# Fitting a helical minibinder to PemK

The target is the growth inhibitor PemK from an unclassified Aeromicrobium: MWFVSSYLLSGGDVKDDRPVVIVQSPRSGITIVIVWARTTDTTMKGILTPAGVLTGLNKEGVFAPRHQHSMDISRLREPVCRYLGHLPEPYLSAVLNEWESR

The starting binder has 76 residues: NNRSEAEEVFYELKGAAEALLADPNASERIARLEMDLVEAMLEIAIEEDPEKREEYERAKEEVMRAYEEFLERKAQ

In silico complex, binder last:
Amino acid sequence: MWFVSSYLLSGGDVKDDRPVVIVQSPRSGITIVIVWARTTDTTMKGILTPAGVLTGLNKEGVFAPRHQHSMDISRLREPVCRYLGHLPEPYLSAVLNEWESR
Amino acid sequence: NNRSEAEEVFYELKGAAEALLADPNASERIARLEMDLVEAMLEIAIEEDPEKREEYERAKEEVMRAYEEFLERKAQ
């Protein structure tokens, strides 16, 4: 799984870019993915991830189930989207385990 | 200069998938999710530029071989 920074979370309004992680990939005939957005509110329930070279992010933050969004994967081709690389272990597995528990 | 935006994302996802598939610590679950993304983006890239279908199919074959090798290593 990997990061996608996108204003698409704002429903069309431009807002702060933030990392997302894809928790559900497309299925046959379905181009919608489900993502969890990262918040710097470290008290939020979710998967805490550090700042620094491990994540390439300048602040620690939480991939939170409450910040769940869906989007069409074709939106990743928009210029406002940027691939950020893979979310490193153990964080990626922790996110996917939490997703699957729901 | 004829590159569609979908082609750019496809090759980024392909490169990410190949790096993940080479990681000895990557799980089968995560590898399957990444392959699903590559396959979905491939279909979009073909839809946007059907003339490049053969190129895109060859690129997909490259990552499919890496995926099969990954699965073989996990089975050992």

Two binder helices cover the site. Helix 1 lies against the target's W2, R77 and Y83. Helix 2 runs from the target's L92, L96 and E100, past H86, I22, S25 and P26, to S74 and R77.

Nothing here has been tested at the bench: structures and binding effects alike are computed. Each candidate is compared with the template, the best design so far. Mutated positions are always the binder's, and the residues they touch are the target's.

## Around R77, Y83 and P26

What happens with A to M at position 17 and E to Y at position 48? A17 grazes H86, while E48 forms a salt bridge with R77. The calculation disfavors the pair and finds no reliable pose. Losing the charge pairing may matter, but the mutations cannot be separated.

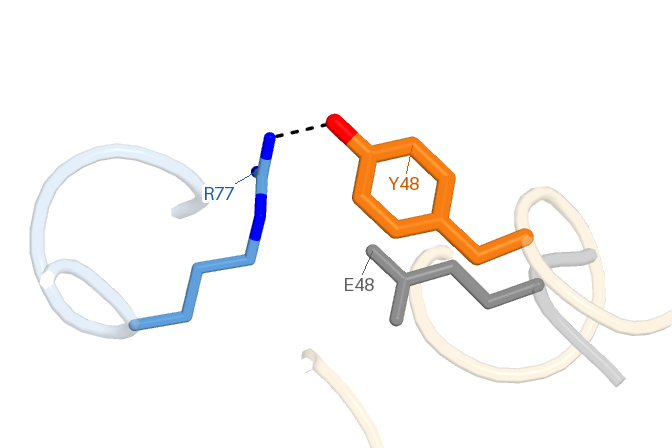
E to Y at position 48 beside the target's R77, with the old side chain gray, the new one orange and target residues blue. Only one of the repeated predictions is pictured each time, with dashes for its possible hydrogen bonds; the text counts only contacts that most of the models share.

How about A to S at both positions 16 and 31? A16 rests on Y83, and A31 has no lasting contact. The candidate scores level with the template and is set aside. S16 adds hydrogen bonds to Y83 and H86, while S31 stays unengaged.

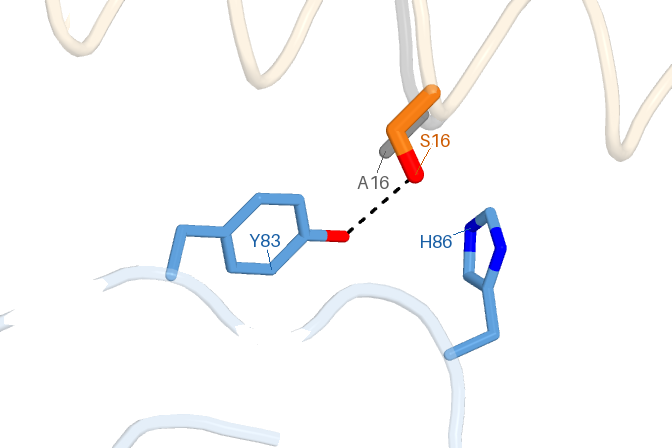
A to S at position 16, with the target's Y83 and H86.

What about E to Y at position 5 with I to F at position 30? E5 lies against R77, and I30 against L92 and L96. This candidate is less likely to bind, by the model, and its placement is uncertain. Either ring could be too bulky.

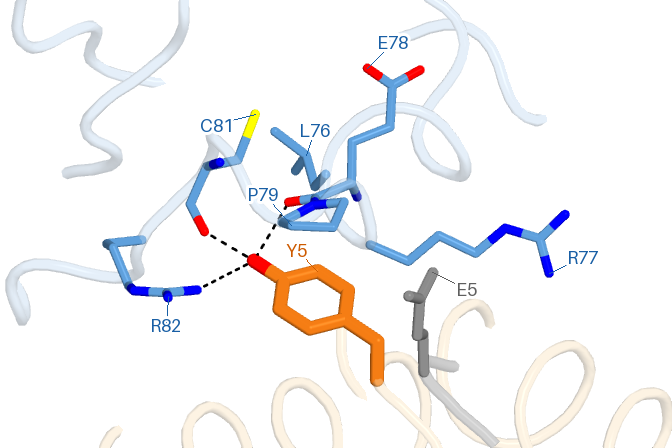
E to Y at position 5, near the target's R77, E78 and P79.

What does L to A at position 37 do? L37 packs against I22 and P26. The mutation is predicted to destabilize the complex, and no dependable pose emerges. Alanine probably leaves a gap in this hydrophobic patch.

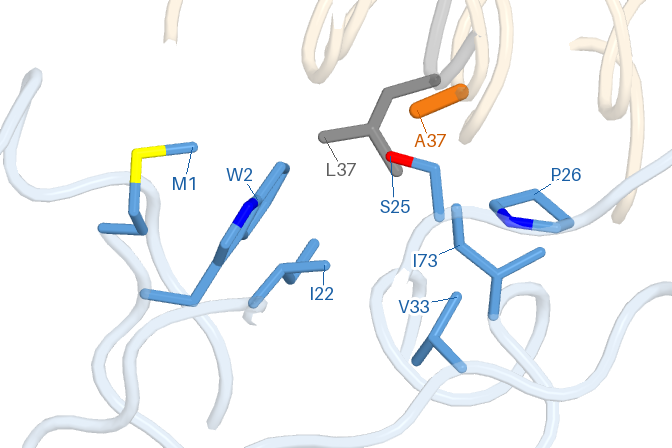
L to A at position 37, near the target's W2, I22 and P26.

And A to S at position 16 alone, where alanine touches Y83? It is predicted to be tolerated, without benefit, so the template stays. Serine hydrogen bonds to Y83, perhaps only repaying the cost of taking its hydroxyl out of water.

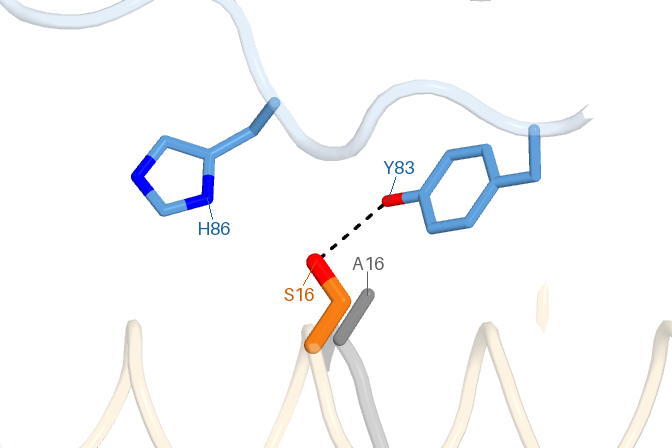
A to S at position 16, beside the target's Y83 and H86.

## Facing H86 and the helix around L96

How do E to K at position 34 and E to F at position 48 fare? The old glutamates touch H86 and pair with R77, respectively. The candidate scores below the template, with no trustworthy pose. Again the R77 salt bridge is removed, though lysine may share the blame.

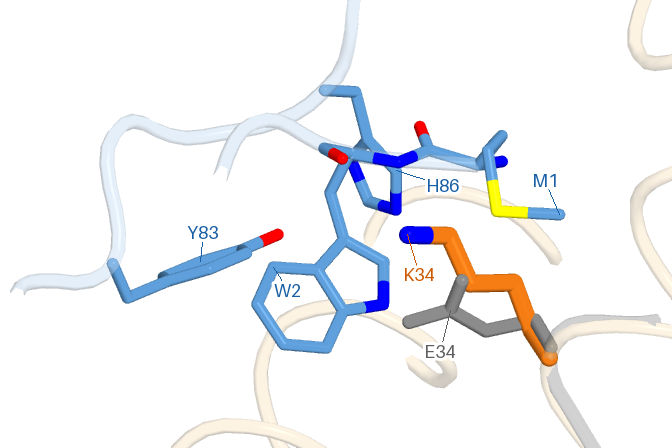
E to K at position 34, laid onto the earlier design's pose near the target's Y83 and H86.

What follows from E to K at position 8 and E to Y at position 34? E8 has no steady partner, and E34 leans on H86. The calculation favors this candidate, which becomes the template. Y34 both packs against H86 and hydrogen bonds to it, and the binder's M41 reaches I73. K8 makes no stable contact, so tyrosine is the likelier contributor, though neither is tested alone.

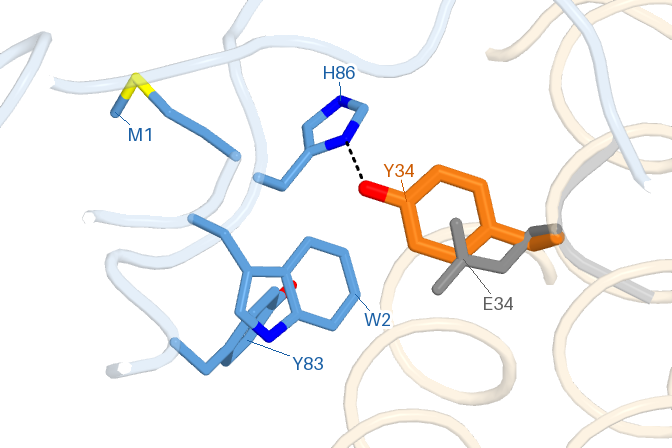
E to Y at position 34, with the target's W2, Y83 and H86.

What about R to N at position 29? R29 lies across L96 and E100, hydrogen bonds to N97 and forms a salt bridge with E100. The mutation is predicted to be damaging, and the pose becomes uncertain. Asparagine presumably lacks the necessary reach and charge.

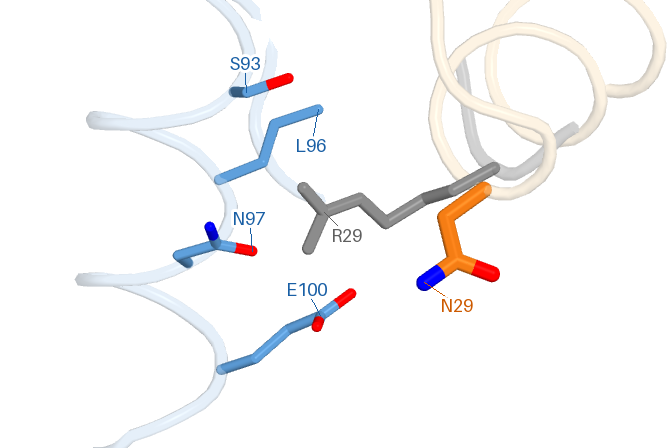
R to N at position 29, near the target's L96, N97 and E100.

How does the model treat L to I at position 33 with D to N at position 49? L33 touches S25, while D49 sits in a loop without a regular partner. The pair is predicted to stabilize the complex, and both carry forward. I33 contacts L96 as well as S25, although the binder's A40 loses touch with I73. N49 remains unengaged, so isoleucine's branched shape may explain the gain.

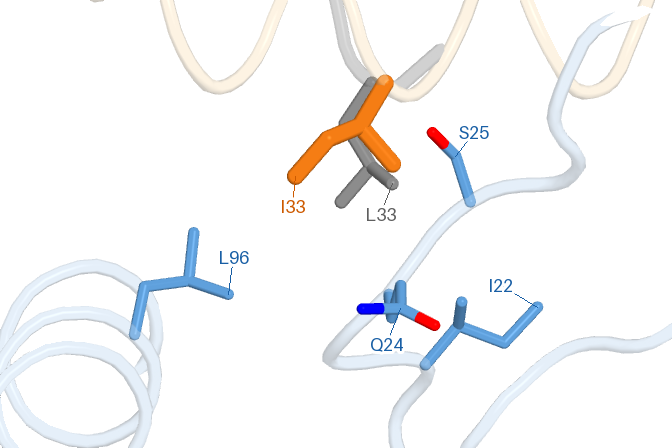
L to I at position 33, with the target's S25 and L96.

What comes of R to S at position 29 and Y to H at position 34? R29 engages L96, N97 and E100, and Y34 holds H86. The candidate scores far below the template. S29 only brushes L96 and H34 scarcely reaches H86, suggesting that both are too short.

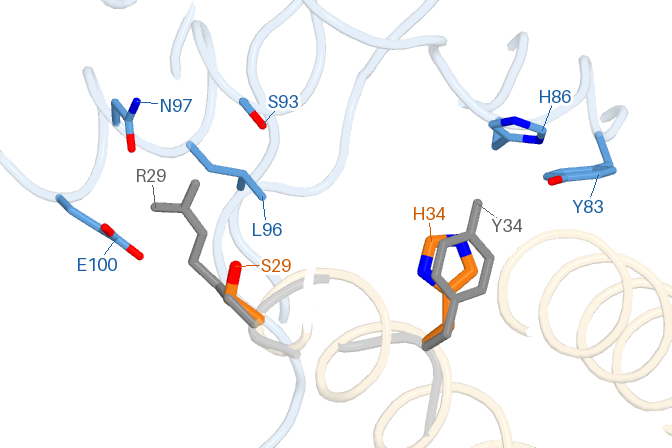
R to S at position 29 and Y to H at position 34, near the target's H86, L96 and E100.

Can R to V at position 29 stand in for arginine's contacts with L96, N97 and E100? By the model, this candidate is much less likely to bind, and it has no convincing pose. Valine is hydrophobic but short, and offers nothing to the polar partners.

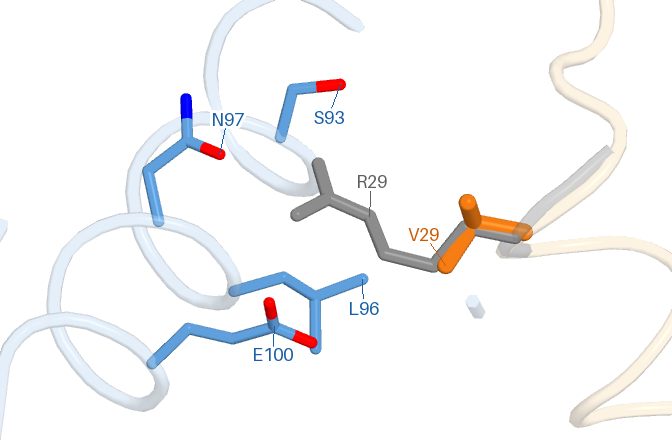
R to V at position 29, beside the target's L96, N97 and E100.

## The first turns of both helices

What does E to P at position 5 bring, where glutamate rests on R77? It is predicted to be advantageous and joins the template. P5 keeps that contact, and the binder's A6 now meets R77 too. Proline often suits a helix's first turn and may steady this one.

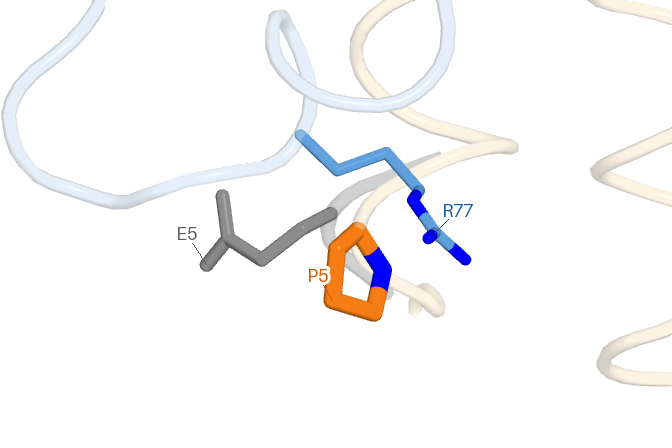
E to P at position 5, beside the target's R77.

What about R to A at position 29 with I to V at position 33? R29 spans L96, N97 and E100, while I33 touches S25 and L96. The calculation strongly disfavors the pair. A29 has no lasting contact and V33 keeps only S25, so both apparently withdraw from the target's helix.

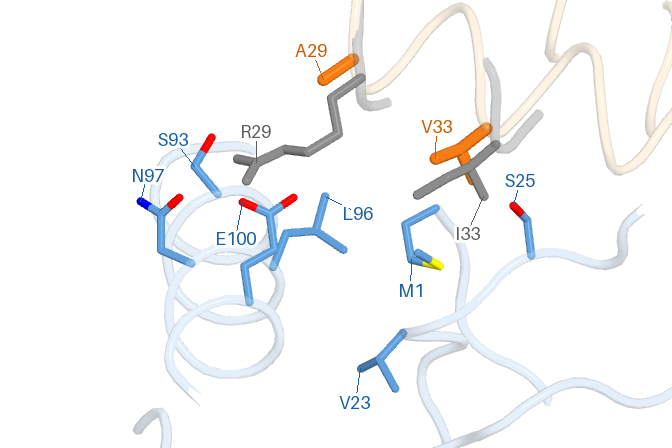
R to A at position 29 and I to V at position 33, near the target's S25, L96 and E100.

How does E to R at position 12 fare, where glutamate packs against Y83? It scores above the template and is kept. R12 still lies on Y83, but its neighbors rearrange: the binder's K8 forms a salt bridge with E78, P5 touches E78 and V9 meets R77, while A6, V9 and A16 lose contact with R77, L76 and Y83, respectively. The benefit may come from this reseating of helix 1.

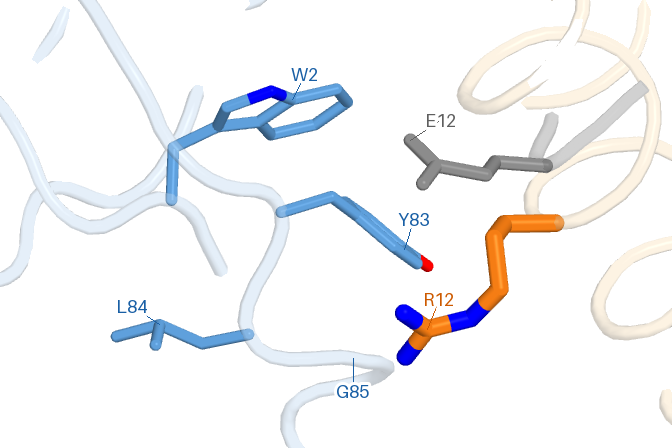
E to R at position 12, with the target's W2 and Y83.

And I to Q at position 30, where isoleucine sits on L92? The mutation is predicted to destabilize the complex. Q30 touches L92 and H86 and hydrogen bonds to the backbone of L87, but the binder's K8 loses its salt bridge with E78. The new bond seems not to compensate for the changes along helix 1.

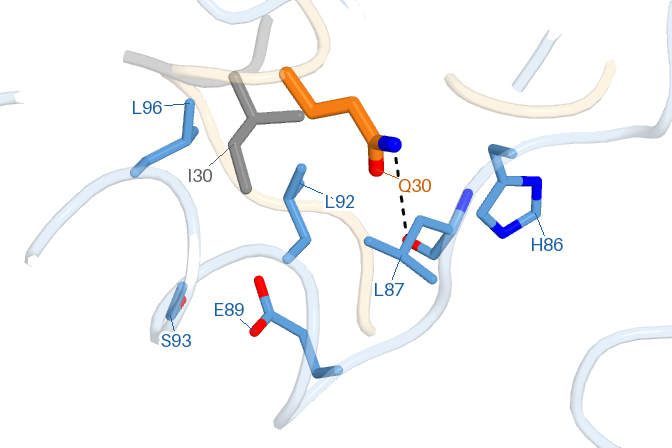
I to Q at position 30, near the target's H86, L87 and L92.

## Along the loop around R77, and across to helix 2

What happens with V to A at position 9, which packs against R77? The candidate is far less likely to bind, by the model. A9 still touches R77, but the binder's P5, L13 and I44 lose contact with E78, Y83 and R77, respectively. Valine's bulk may brace the surrounding packing.

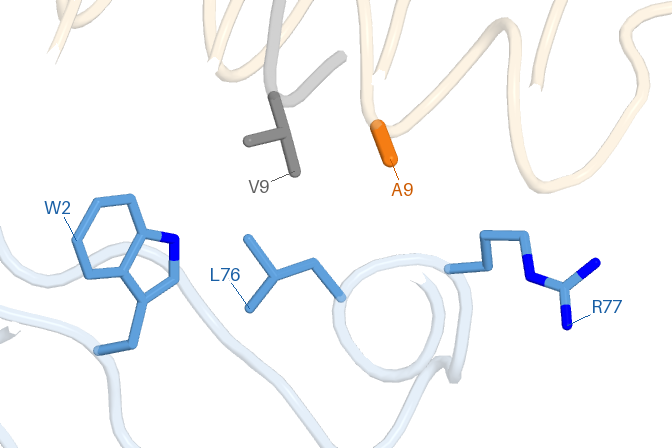
V to A at position 9, with the target's W2, L76 and R77.

What about V to W at position 9 with D to Y at position 36? V9 meets R77, and D36 hydrogen bonds to S25. The pair is predicted to be severely damaging, with no reliable pose. Crowding by either ring, or loss of the hydrogen bond, could be responsible.

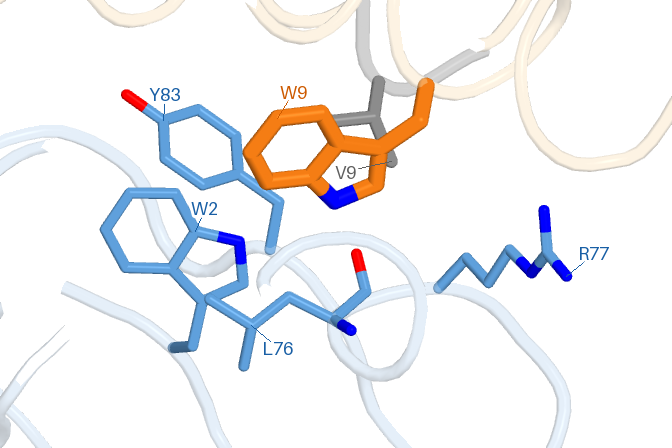
V to W at position 9, near the target's W2, R77 and Y83.

How do R to K at position 29 and I to M at position 30 compare? R29 engages L96, N97 and E100, and I30 touches L92. The candidate scores below the template. K29 keeps the E100 salt bridge but not the N97 hydrogen bond, and M30 touches L92 and L96. The pose shifts, separating the binder's K8 from E78 and R12 from Y83. Either mutation might drive that movement.

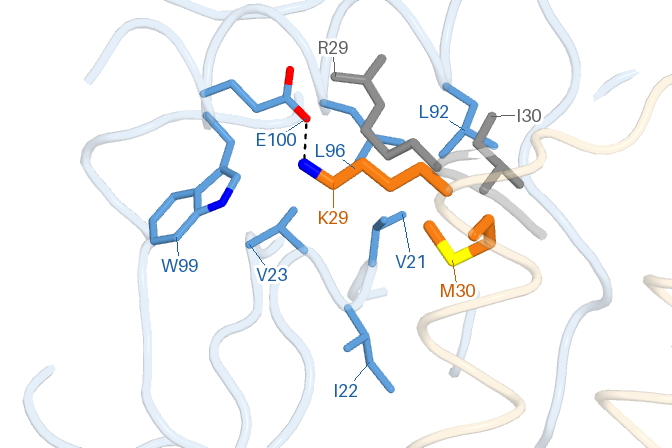
R to K at position 29 and I to M at position 30, near the target's L92, L96 and E100.

## What PemK wants from a binder

The best design carries P5, K8, R12, I33, Y34 and N49, and scores far above the start, with a confidently modelled interface: NNRSPAEKVFYRLKGAAEALLADPNASERIARIYMDLVEAMLEIAIEENPEKREEYERAKEEVMRAYEEFLERKAQ

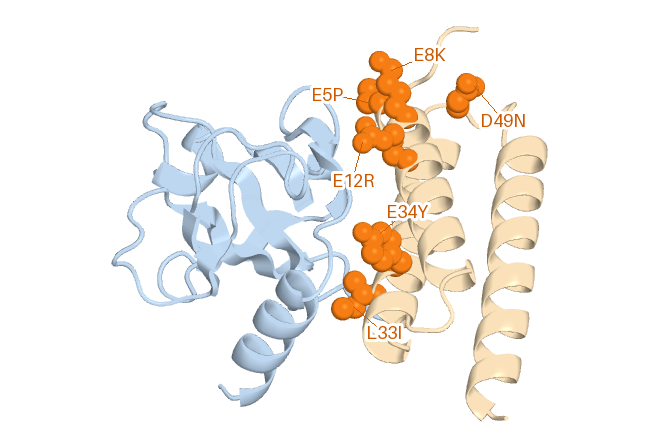
The final complex, with the target pale blue, the binder pale orange and side chains that differ from the start as orange spheres.

On helix 2, the predictions favor arginine at position 29, whose length, charge and hydrogen bonding suit the target's L96, N97 and E100. They favor isoleucine at 30 against L92, and leucine at 37 against W2, I22 and P26. Isoleucine at 33 and tyrosine at 34 suit L96 and H86, though each arrives with a second mutation. Aspartate at 36 and glutamate at 48 appear worth keeping for S25 and R77, on evidence from paired mutations only.

On helix 1, the predictions favor proline at 5 and valine at 9 against the target's R77, and arginine at 12 over Y83, with lysine at 8 pairing with E78.

The calculations argue against shrinking binder positions 9, 29 or 37 and, less certainly, against aromatic rings at 5, 9, 30, 36 or 48. An extra hydrogen bond at 16 or 30 brings no predicted gain.